# Side-chain replacements in a minibinder against a 5'(3')-deoxyribonucleotidase

The target is a 5'(3')-deoxyribonucleotidase from Cytophagales.

Target sequence: MRLLIDMDDVLADTGAKILDVFNQRNGLQLEKSFFEDKHFYEYIKGHNSYRDALYEPGFFRDIKVFPDAIDVVKELNEKFEVYIVSAATEFPLSLTEKMEWLDEHFPFISWRNRVFCGDKSIVHGDIMIDDHARNFENFSGRKILFHSMHNTQVQGYERVKSWREIRDLIGCAGKE

Starting minibinder sequence: GRSRRPRSRPEAEADLRAHLRRNGLSIETITKAELYRVLDYLNDQGDHDMILALLYMYQAARQ

Here is the predicted structure of the unmutated complex.
């Protein structure tokens, strides 16, 4: 079985990095909880410099890995054919940085299993873990929504809030 | 005001205070529900300067 795993806001806590940059540049100390059931990006998009950070060298290179992601993905890689699927092409400087980030944190995922594309609908698999419901629209397999600041209001999908929950949901706990 | 061009922080804060006052609101006592309604209005207007001012002043008033 082929398992497709998103990077941003699934493996890498990109939302937290964006919030930190936004806070730093605007003299704010907002926490993720401030945004509750609101779409985070709708309120902070605009003409300040936080959006430009996404295009600057280094933005994607040092993003923190979500808790337990390395251990759980390593376990899943023993059971599934794991592919990392990222819309990295939107930010050209991210391509090298995301490869280096994966080399550092997920060295057990071969370069052959890393898919950087703009439109994820061309990638077939049996299970997709993603934080953007639009990536599910043409996917025929099992759809697992990874909880994030910008999808708190999204309904109708199997939702997980952590990599421990993913382990319980699809991991080796049931044995096969 | 009469222009949607980017404002300085002090200009945006002054315009925001005027907006809140016209609507019977104060940054010091605004509830989160009222805050979200103001945010939604400003977002519909595309007034990002005022959105940033609102977030900053809300945080400052609670420190």
């Amino acid at each position: 079985m082929r398992l497709l795993i998103d990077m941003d806001d699934v493996l890498a806590d990109t939302g937290a990095k964006i919030l930190d940059v936004f806070n730093q540049r605007n003299g704010l100390q907002l926490e993720k909880s401030f945004f509750e059931d609101k779409h985070f990006y709708e309120y902070i998009k605009g003409h300040n410099s936080y959006r430009d950070a996404l295009y600057e060298p280094g933005f994607f290179r040092d993003i923190k890995v979500f808790p337990d992601a390395i251990d759980v993905v390593k376990e899943l890689n023993e059971k599934f054919e794991v592919y990392i699927v990222s819309a990295a092409t939107e930010f050209p400087l991210s391509l090298t940085e995301k490869m280096e980030w994966l080399d550092e944190h997920f060295p057990f995922i071969s370069w052959r299993n890393r898919v950087f594309c703009g439109d994820k609908s061309i990638v077939h698999g049996d299970i997709m873990i993603d934080d953007h419901a639009r990536n599910f629209e043409n996917f025929s397999g099992r759809k697992i929504l990874f909880h994030s600041m910008h999808n708190t209001q999204v309904q109708g999908y199997e939702r997980v809030k952590s990599w421990r929950e993913i382990r319980d949901l699809i991991g080796c706990a049931g044995k096969e | 005001g009469r222009s949607r061009r980017p404002r300085s922080r002090p200009e945006a804060e002054a315009d925001l205070r005027a907006h809140l006052r016209r609507n019977g609101l104060s940054i010091e006592t605004i509830t989160k529900a009222e805050l979200y309604r103001v945010l939604d209005y400003l977002n519909d207007q595309g007034d990002h300067d005022m959105i940033l001012a609102l977030l900053y002043m809300y945080q400052a008033a609670r420190q």

All structures and outcomes described here are computed, not measured.

## Trial 1: L52W/Q59H

With L52W/Q59H, the binder ranks far lower than the starting sequence, which remains the working design. Originally, binder Leu52 rests against target Phe22, while binder Gln59 lies along target Leu28 and Gln29 and hydrogen-bonds to the backbone of Gly27, Gln29 and Leu30. The variant cannot be placed reliably on the target. The bulky indole may not fit, or histidine may miss the backbone bonds, but the two effects cannot be separated.

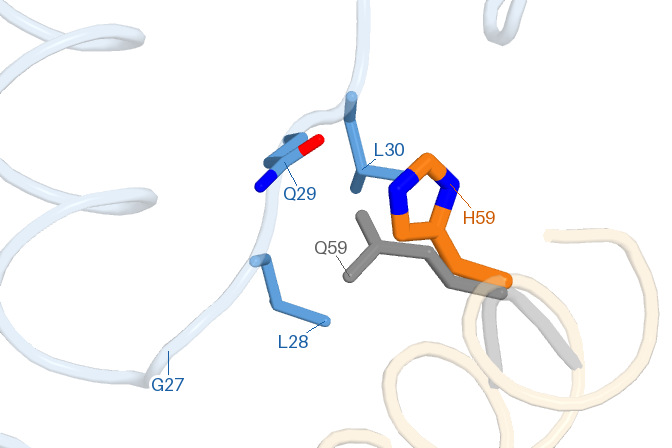
Q59H overlaid on the earlier design's pose, with the old side chain in gray, the new one in orange and target Gly27, Leu28, Gln29 and Leu30 in blue. Only one of the repeated predictions is pictured each time, with dashes for its possible hydrogen bonds; a bond that most other predictions lack is treated as absent in the text.

## Trial 2: L39V/Q59N

The pair L39V/Q59N is predicted to bind far more weakly and is discarded. Each replacement shortens a contacting side chain by one carbon: binder Leu39 meets target Tyr43, and binder Gln59 reaches the target loop around Gln29. Lost reach is a plausible cause, though the calculation yields no dependable complex in which to check it.

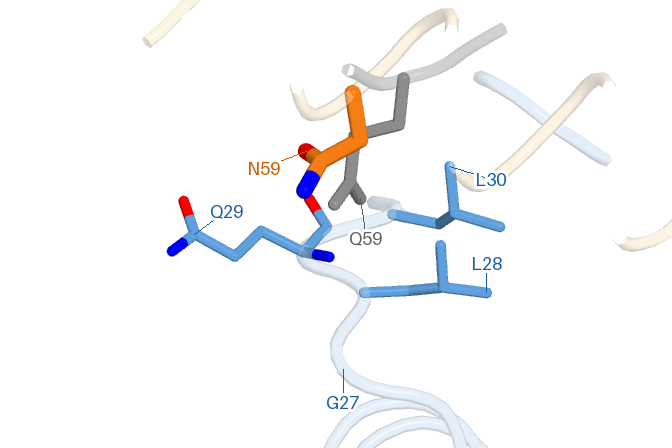
Q59N with target Gly27, Leu28, Gln29 and Leu30.

## Trial 3: L52V/Y56A

L52V/Y56A is predicted to improve binding, and both replacements enter the working design. In the binder's third helix, Leu52 touched target Phe22, whereas Val52 also meets Asn26 and His47. Binder Ala56 gives up most of the tyrosine's contact with target Leu28, and binder Lys32 gains a hydrogen bond to the backbone of target Phe34. Smaller side chains may let the binder settle differently, but neither can be credited alone.

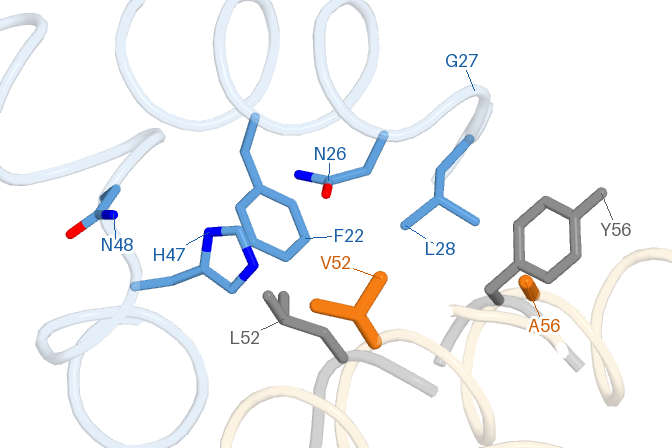
L52V/Y56A among target residues including Phe22, Asn26, Leu28 and His47.

## Trial 4: K32L/V52L

K32L/V52L ranks lower than the working design. Binder Lys32, in the second helix, forms a salt bridge with target Glu36, leans on target Phe34 and hydrogen-bonds to its backbone. Leucine can make neither polar interaction and only grazes Phe34. Binder Leu52 keeps the same partners as valine, so the loss of the lysine is the likelier cause.

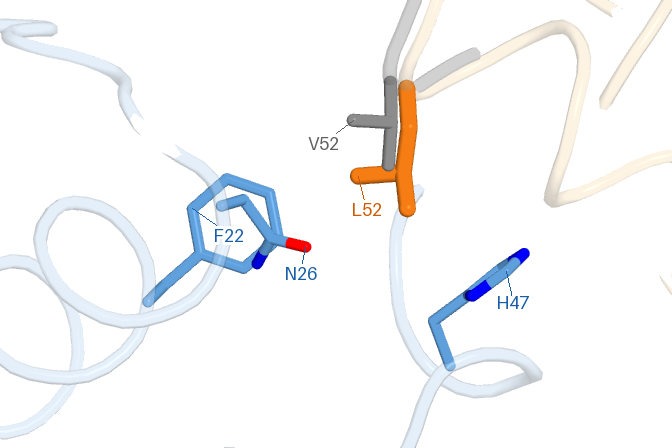
V52L with target Phe22, Asn26 and His47.

## Trial 5: H48Y

H48Y leaves predicted binding about the same and is not retained. Binder His48, in the third helix, contacts target Gly46 and His47; the larger tyrosine ring extends this to Tyr43, Ile44 and Lys45. The contacts do not explain why the broader coverage brings no benefit.

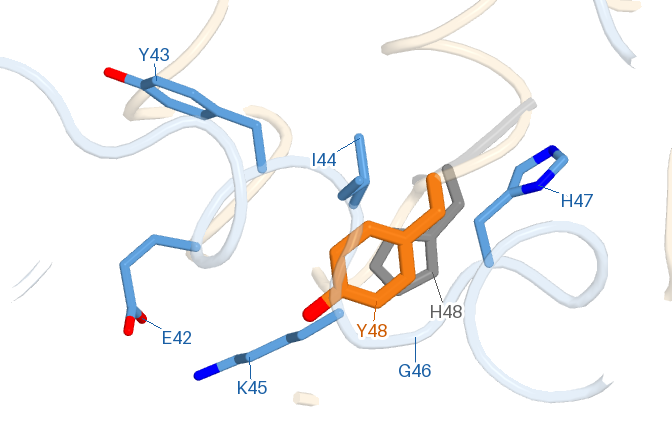
H48Y beside the target stretch from Glu42 to His47.

## Trial 6: L35A/A56F

The combination L35A/A56F is disfavored by the calculation. Binder Leu35 sits against target Phe34, but alanine holds no lasting contact, and binder Lys32 loses its bond to the Phe34 backbone. Binder Phe56 and Leu55 both engage target Leu28. The added nonpolar contact there apparently fails to offset the losses at Phe34, although the large ring at binder position 56 may carry its own cost.

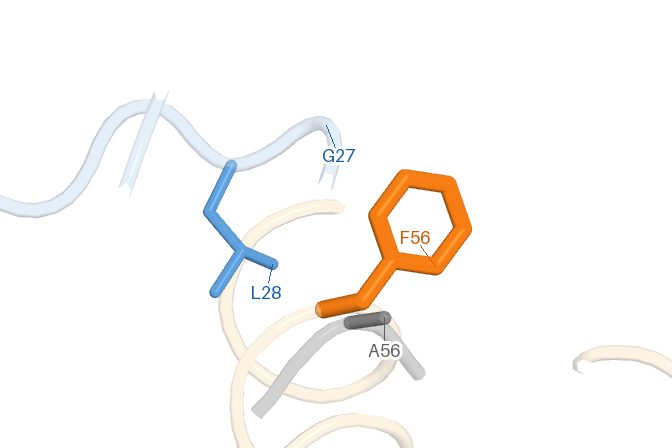
A56F with target Gly27 and Leu28.

## Trial 7: H48F/L55T

H48F/L55T is predicted to impair binding severely. In the working design, binder His48 borders target Gly46 and His47, and binder Leu55 nestles among target Phe22, Leu30 and Phe34. No trustworthy arrangement emerges for the variant. Since tyrosine is tolerated at binder position 48, suspicion falls on threonine, which is short and polar for such a hydrophobic cluster.

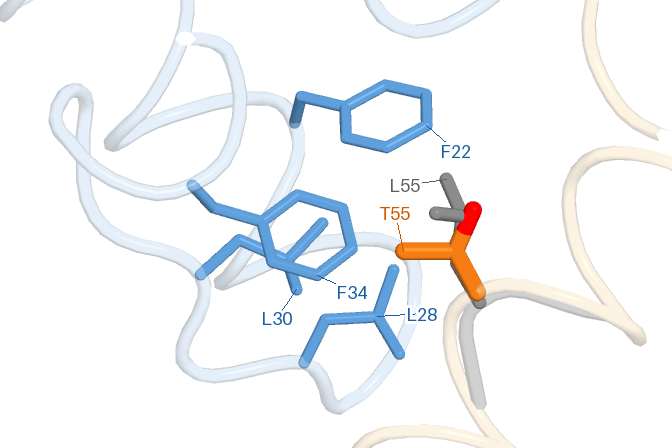
L55T superimposed on the earlier design's pose, with target Phe22, Leu28, Leu30 and Phe34.

## Trial 8: L35S

The single replacement L35S ranks far lower. Binder Ser35 abandons the leucine's contact with target Phe34 and merely brushes target Phe40 as the binder shifts position. Binder Lys32 comes away from Phe34, and both it and binder Tyr36 lose their hydrogen bonds to that residue's backbone. A sizeable hydrophobic side chain at position 35 thus appears to hold its neighbors in register.

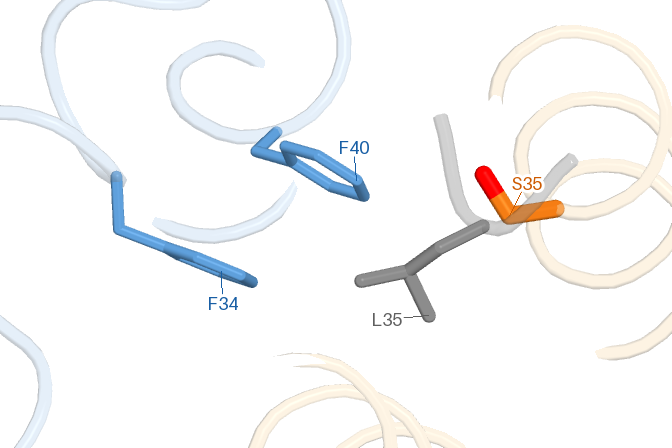
L35S with target Phe34 and Phe40.

## Trial 9: K32I/L39I

With K32I/L39I, the binder is predicted to bind worse. Binder Ile32 still touches target Phe34 but lacks the lysine's backbone hydrogen bond and its salt bridge to target Glu36. Binder Ile39, like leucine, meets target Tyr43. Elsewhere, binder Arg9 and Leu55 release target Asn26 and Phe22 respectively, while binder Tyr36 and Asp49 gain packing against target Phe34 and His47. The lost polar interactions may matter, but neither replacement is isolated here.

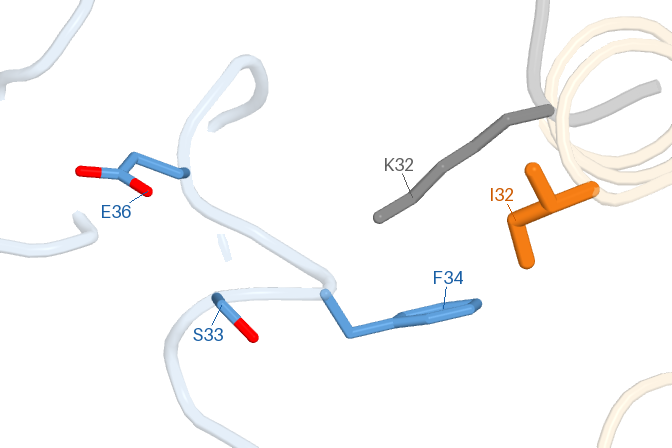
K32I with target Ser33, Phe34 and Glu36.

## Trial 10: L55Y

L55Y is strongly disfavored by the calculation. Binder Leu55 occupies the space between target Phe22, Leu30 and Phe34, and with tyrosine there the binder's placement becomes uncertain. The ring and its hydroxyl are probably too large and polar for the site. Taken with the threonine variant, this suggests a need for both the size and the hydrophobicity of leucine.

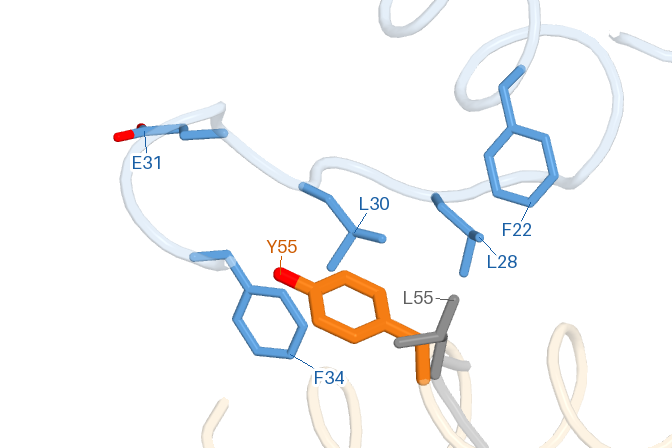
L55Y overlaid on the earlier design's pose, with target Phe22, Leu28, Leu30, Glu31 and Phe34.

## Trial 11: K32R/Q59F

K32R/Q59F ranks about level with the working design and is set aside. Binder Arg32 keeps the positive charge and the contact with target Phe34, yet makes neither the salt bridge nor the backbone bond. Binder Phe59 trades a hydrogen bond to the target Gln29 backbone for added contact with target Leu30 and Phe34. Other contacts rearrange, with binder Val52 and Leu55 leaving target Phe22 and binder Asp49 hydrogen-bonding to target His47. Gains and losses may simply cancel.

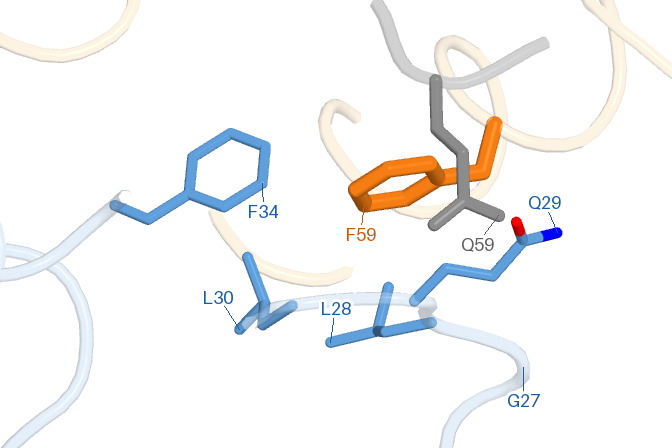
Q59F with target Gly27, Leu28, Gln29, Leu30 and Phe34.

## Trial 12: Y36F

The Y36F variant is predicted to bind more tightly and becomes the working design. Binder Tyr36, in the second helix, hydrogen-bonded to the backbone of target Phe34 and lay against target Lys38. Without the hydroxyl that bond disappears, but the ring now contacts target Phe34, Phe35, Lys38 and Tyr43. Freed from the geometry of a hydrogen bond, it seems to fit this largely aromatic surface better.

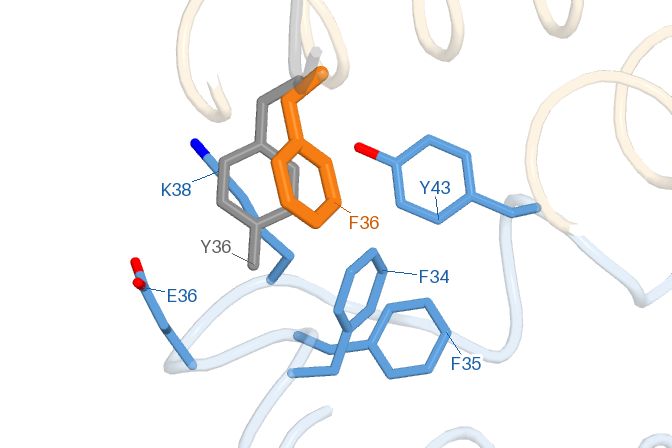
Y36F with target Phe34, Phe35, Glu36, Lys38 and Tyr43.

## Trial 13: L35M/N43A

L35M/N43A ranks higher, and both replacements are carried forward. Binder Met35 preserves the hydrophobic contact with target Phe34. Binder Asn43 touched target Tyr43 and hydrogen-bonded to the backbone of target Glu42, whereas alanine scarcely reaches either. Binder Val52 and Gln59 also lose contact with target His47 and Leu28, respectively. These losses do not explain the gain; the flexibility of methionine or the removal of a polar amide from the interface might contribute.

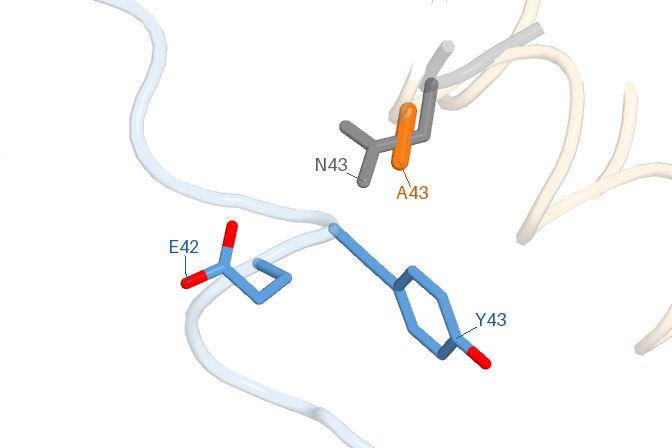
N43A with target Glu42 and Tyr43.

## Trial 14: H48Y

H48Y, now made in the updated working design, produces no appreciable change in predicted binding, so histidine stays. Binder His48 lies against target Lys45 and Gly46, and tyrosine adds target Tyr43. As in trial 5, extra contact from this position does not raise the rank.

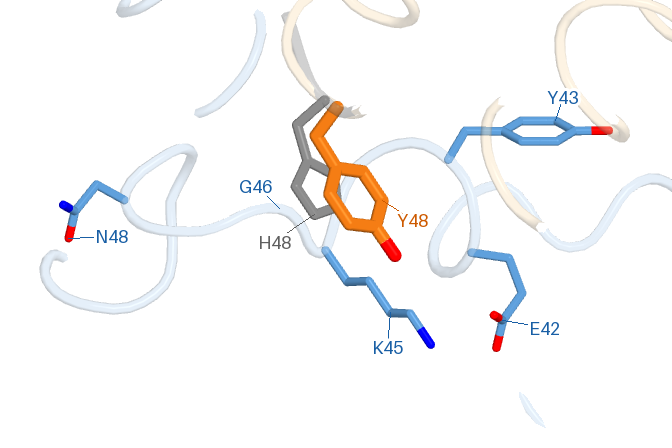
H48Y with target Glu42, Tyr43, Lys45, Gly46 and Asn48.

## Trial 15: H48Y/Q59A

H48Y/Q59A is predicted to bind about as well as the working design and is not adopted. Binder Tyr48 again adds contact with target Tyr43. Binder Ala59 loses the glutamine's packing and backbone bond at target Gln29 and only skims target Leu30. Because H48Y alone is neutral, the glutamine appears to contribute little in this design.

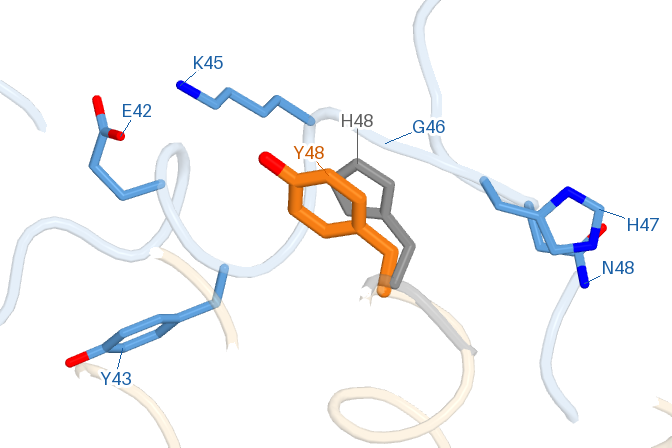
H48Y among target residues including Tyr43, Lys45, Gly46 and His47.

## Trial 16: F36L/Q59M

The pair F36L/Q59M is predicted to impair binding. Binder Phe36 spans target Phe34, Phe35, Lys38 and Tyr43, but leucine maintains none of these contacts. Binder Met59 exchanges the interactions at target Gln29 for nonpolar contact with target Leu30 and Phe34. Given the tolerance for alanine at binder position 59, the missing aromatic ring is the more probable cause.

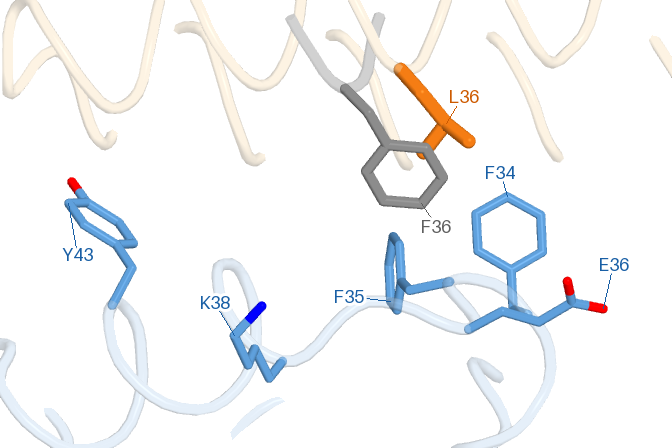
F36L with target Phe34, Phe35, Glu36, Lys38 and Tyr43.

## Trial 17: I51V/Q59A

With I51V/Q59A the rank is essentially unchanged, and the working design stands. Binder Ile51, in the third helix, touches target Tyr43, and valine still does so with one carbon fewer. Binder Ala59 again gives up target Gln29 for a glancing contact with target Leu30. Both positions seem able to accept a smaller side chain.

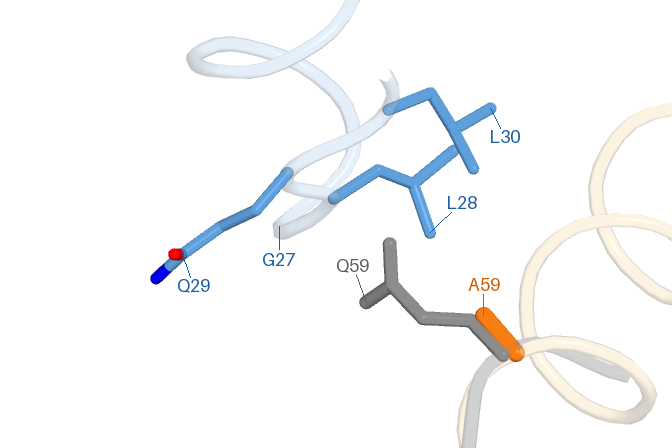
Q59A with target Gly27, Leu28, Gln29 and Leu30.

## Trial 18: L39I

The L39I variant is predicted to bind more weakly. Binder Leu39 rests on target Tyr43, whereas isoleucine here finds no stable partner. Tyr43 also loses its contact with binder Phe36 and its hydrogen bond with binder Asp40, while binder His48 moves from target Gly46 to His47 and Tyr50. Isoleucine does reach Tyr43 in trial 9, but all the variants with valine or isoleucine here rank lower, suggesting that branching next to the backbone suits this helical position poorly.

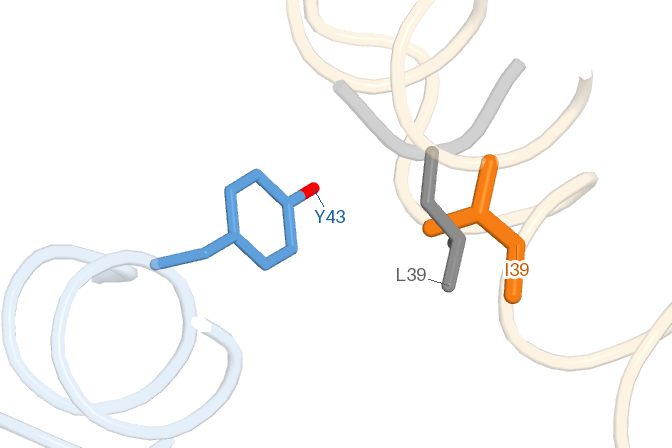
L39I with target Tyr43.

## Trial 19: F36E/H48S

F36E/H48S is predicted to bind far worse. Binder Glu36 forms a salt bridge with target Lys38 but forfeits the ring's contacts with target Phe34, Phe35 and Tyr43. Binder Ser48 meets target His47 in place of Lys45 and Gly46. An ion pair probably cannot repay the lost aromatic packing, although the serine may share responsibility.

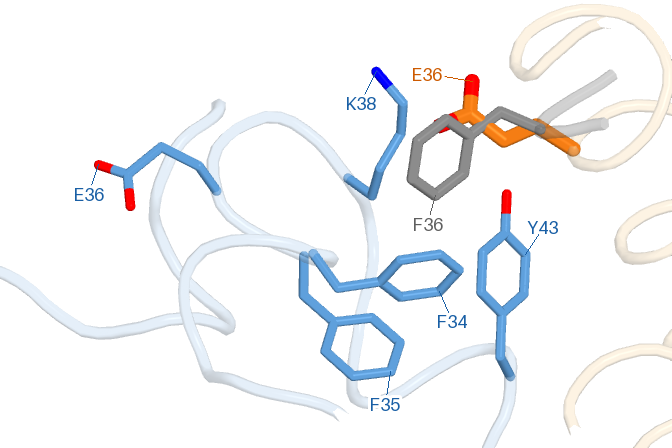
F36E with target Phe34, Phe35, Glu36, Lys38 and Tyr43.

## The final design and what the target favors

The best design is the one from trial 13. It carries L35M/Y36F/N43A/L52V/Y56A, ranks far higher than the start and has a confidently predicted interface.

Final sequence: GRSRRPRSRPEAEADLRAHLRRNGLSIETITKAEMFRVLDYLADQGDHDMIVALLAMYQAARQ

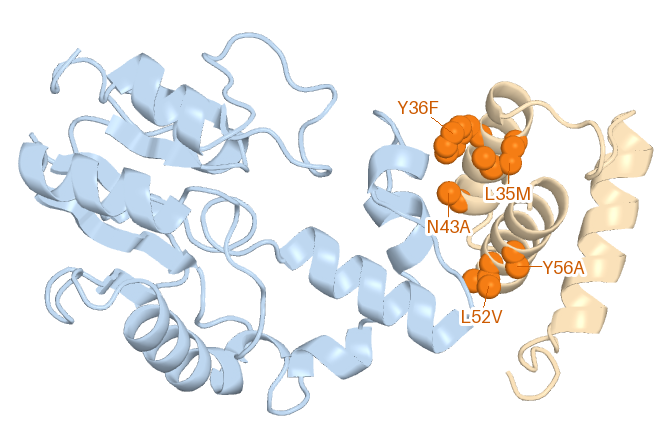
The whole final complex, with the target in pale blue, the binder in pale orange and the side chains that differ from the start as orange spheres.

The predictions favor a binder that gathers hydrophobic side chains around target Phe34 and Tyr43. On the binder's second helix, this means methionine or leucine at 35, phenylalanine at 36 and leucine at 39. On the third, it means leucine at 55, between target Phe22, Leu30 and Phe34. Binder Lys32 adds a salt bridge to target Glu36 and a hydrogen bond to the target Phe34 backbone. Binder Arg9, Asp40 and Tyr58 also contact the target, but their importance is untested.

Around this core, the calculation favors small binder residues at 52 and 56 as a pair, and alanine at 43 together with Met35. Other binder positions are more permissive: 48 accepts tyrosine, 51 accepts valine and 59 accepts alanine.

The clearest things to avoid in the binder are serine at 35, isoleucine at 39 and tyrosine at 55, each disfavored on its own. Paired replacements also argue against an aliphatic residue at 32, alanine at 35, loss of the ring at 36 and threonine at 55. Neither an extra hydrogen bond nor a wider contact assures a higher rank; the predictions chiefly favor a close nonpolar fit to the target's aromatic rings.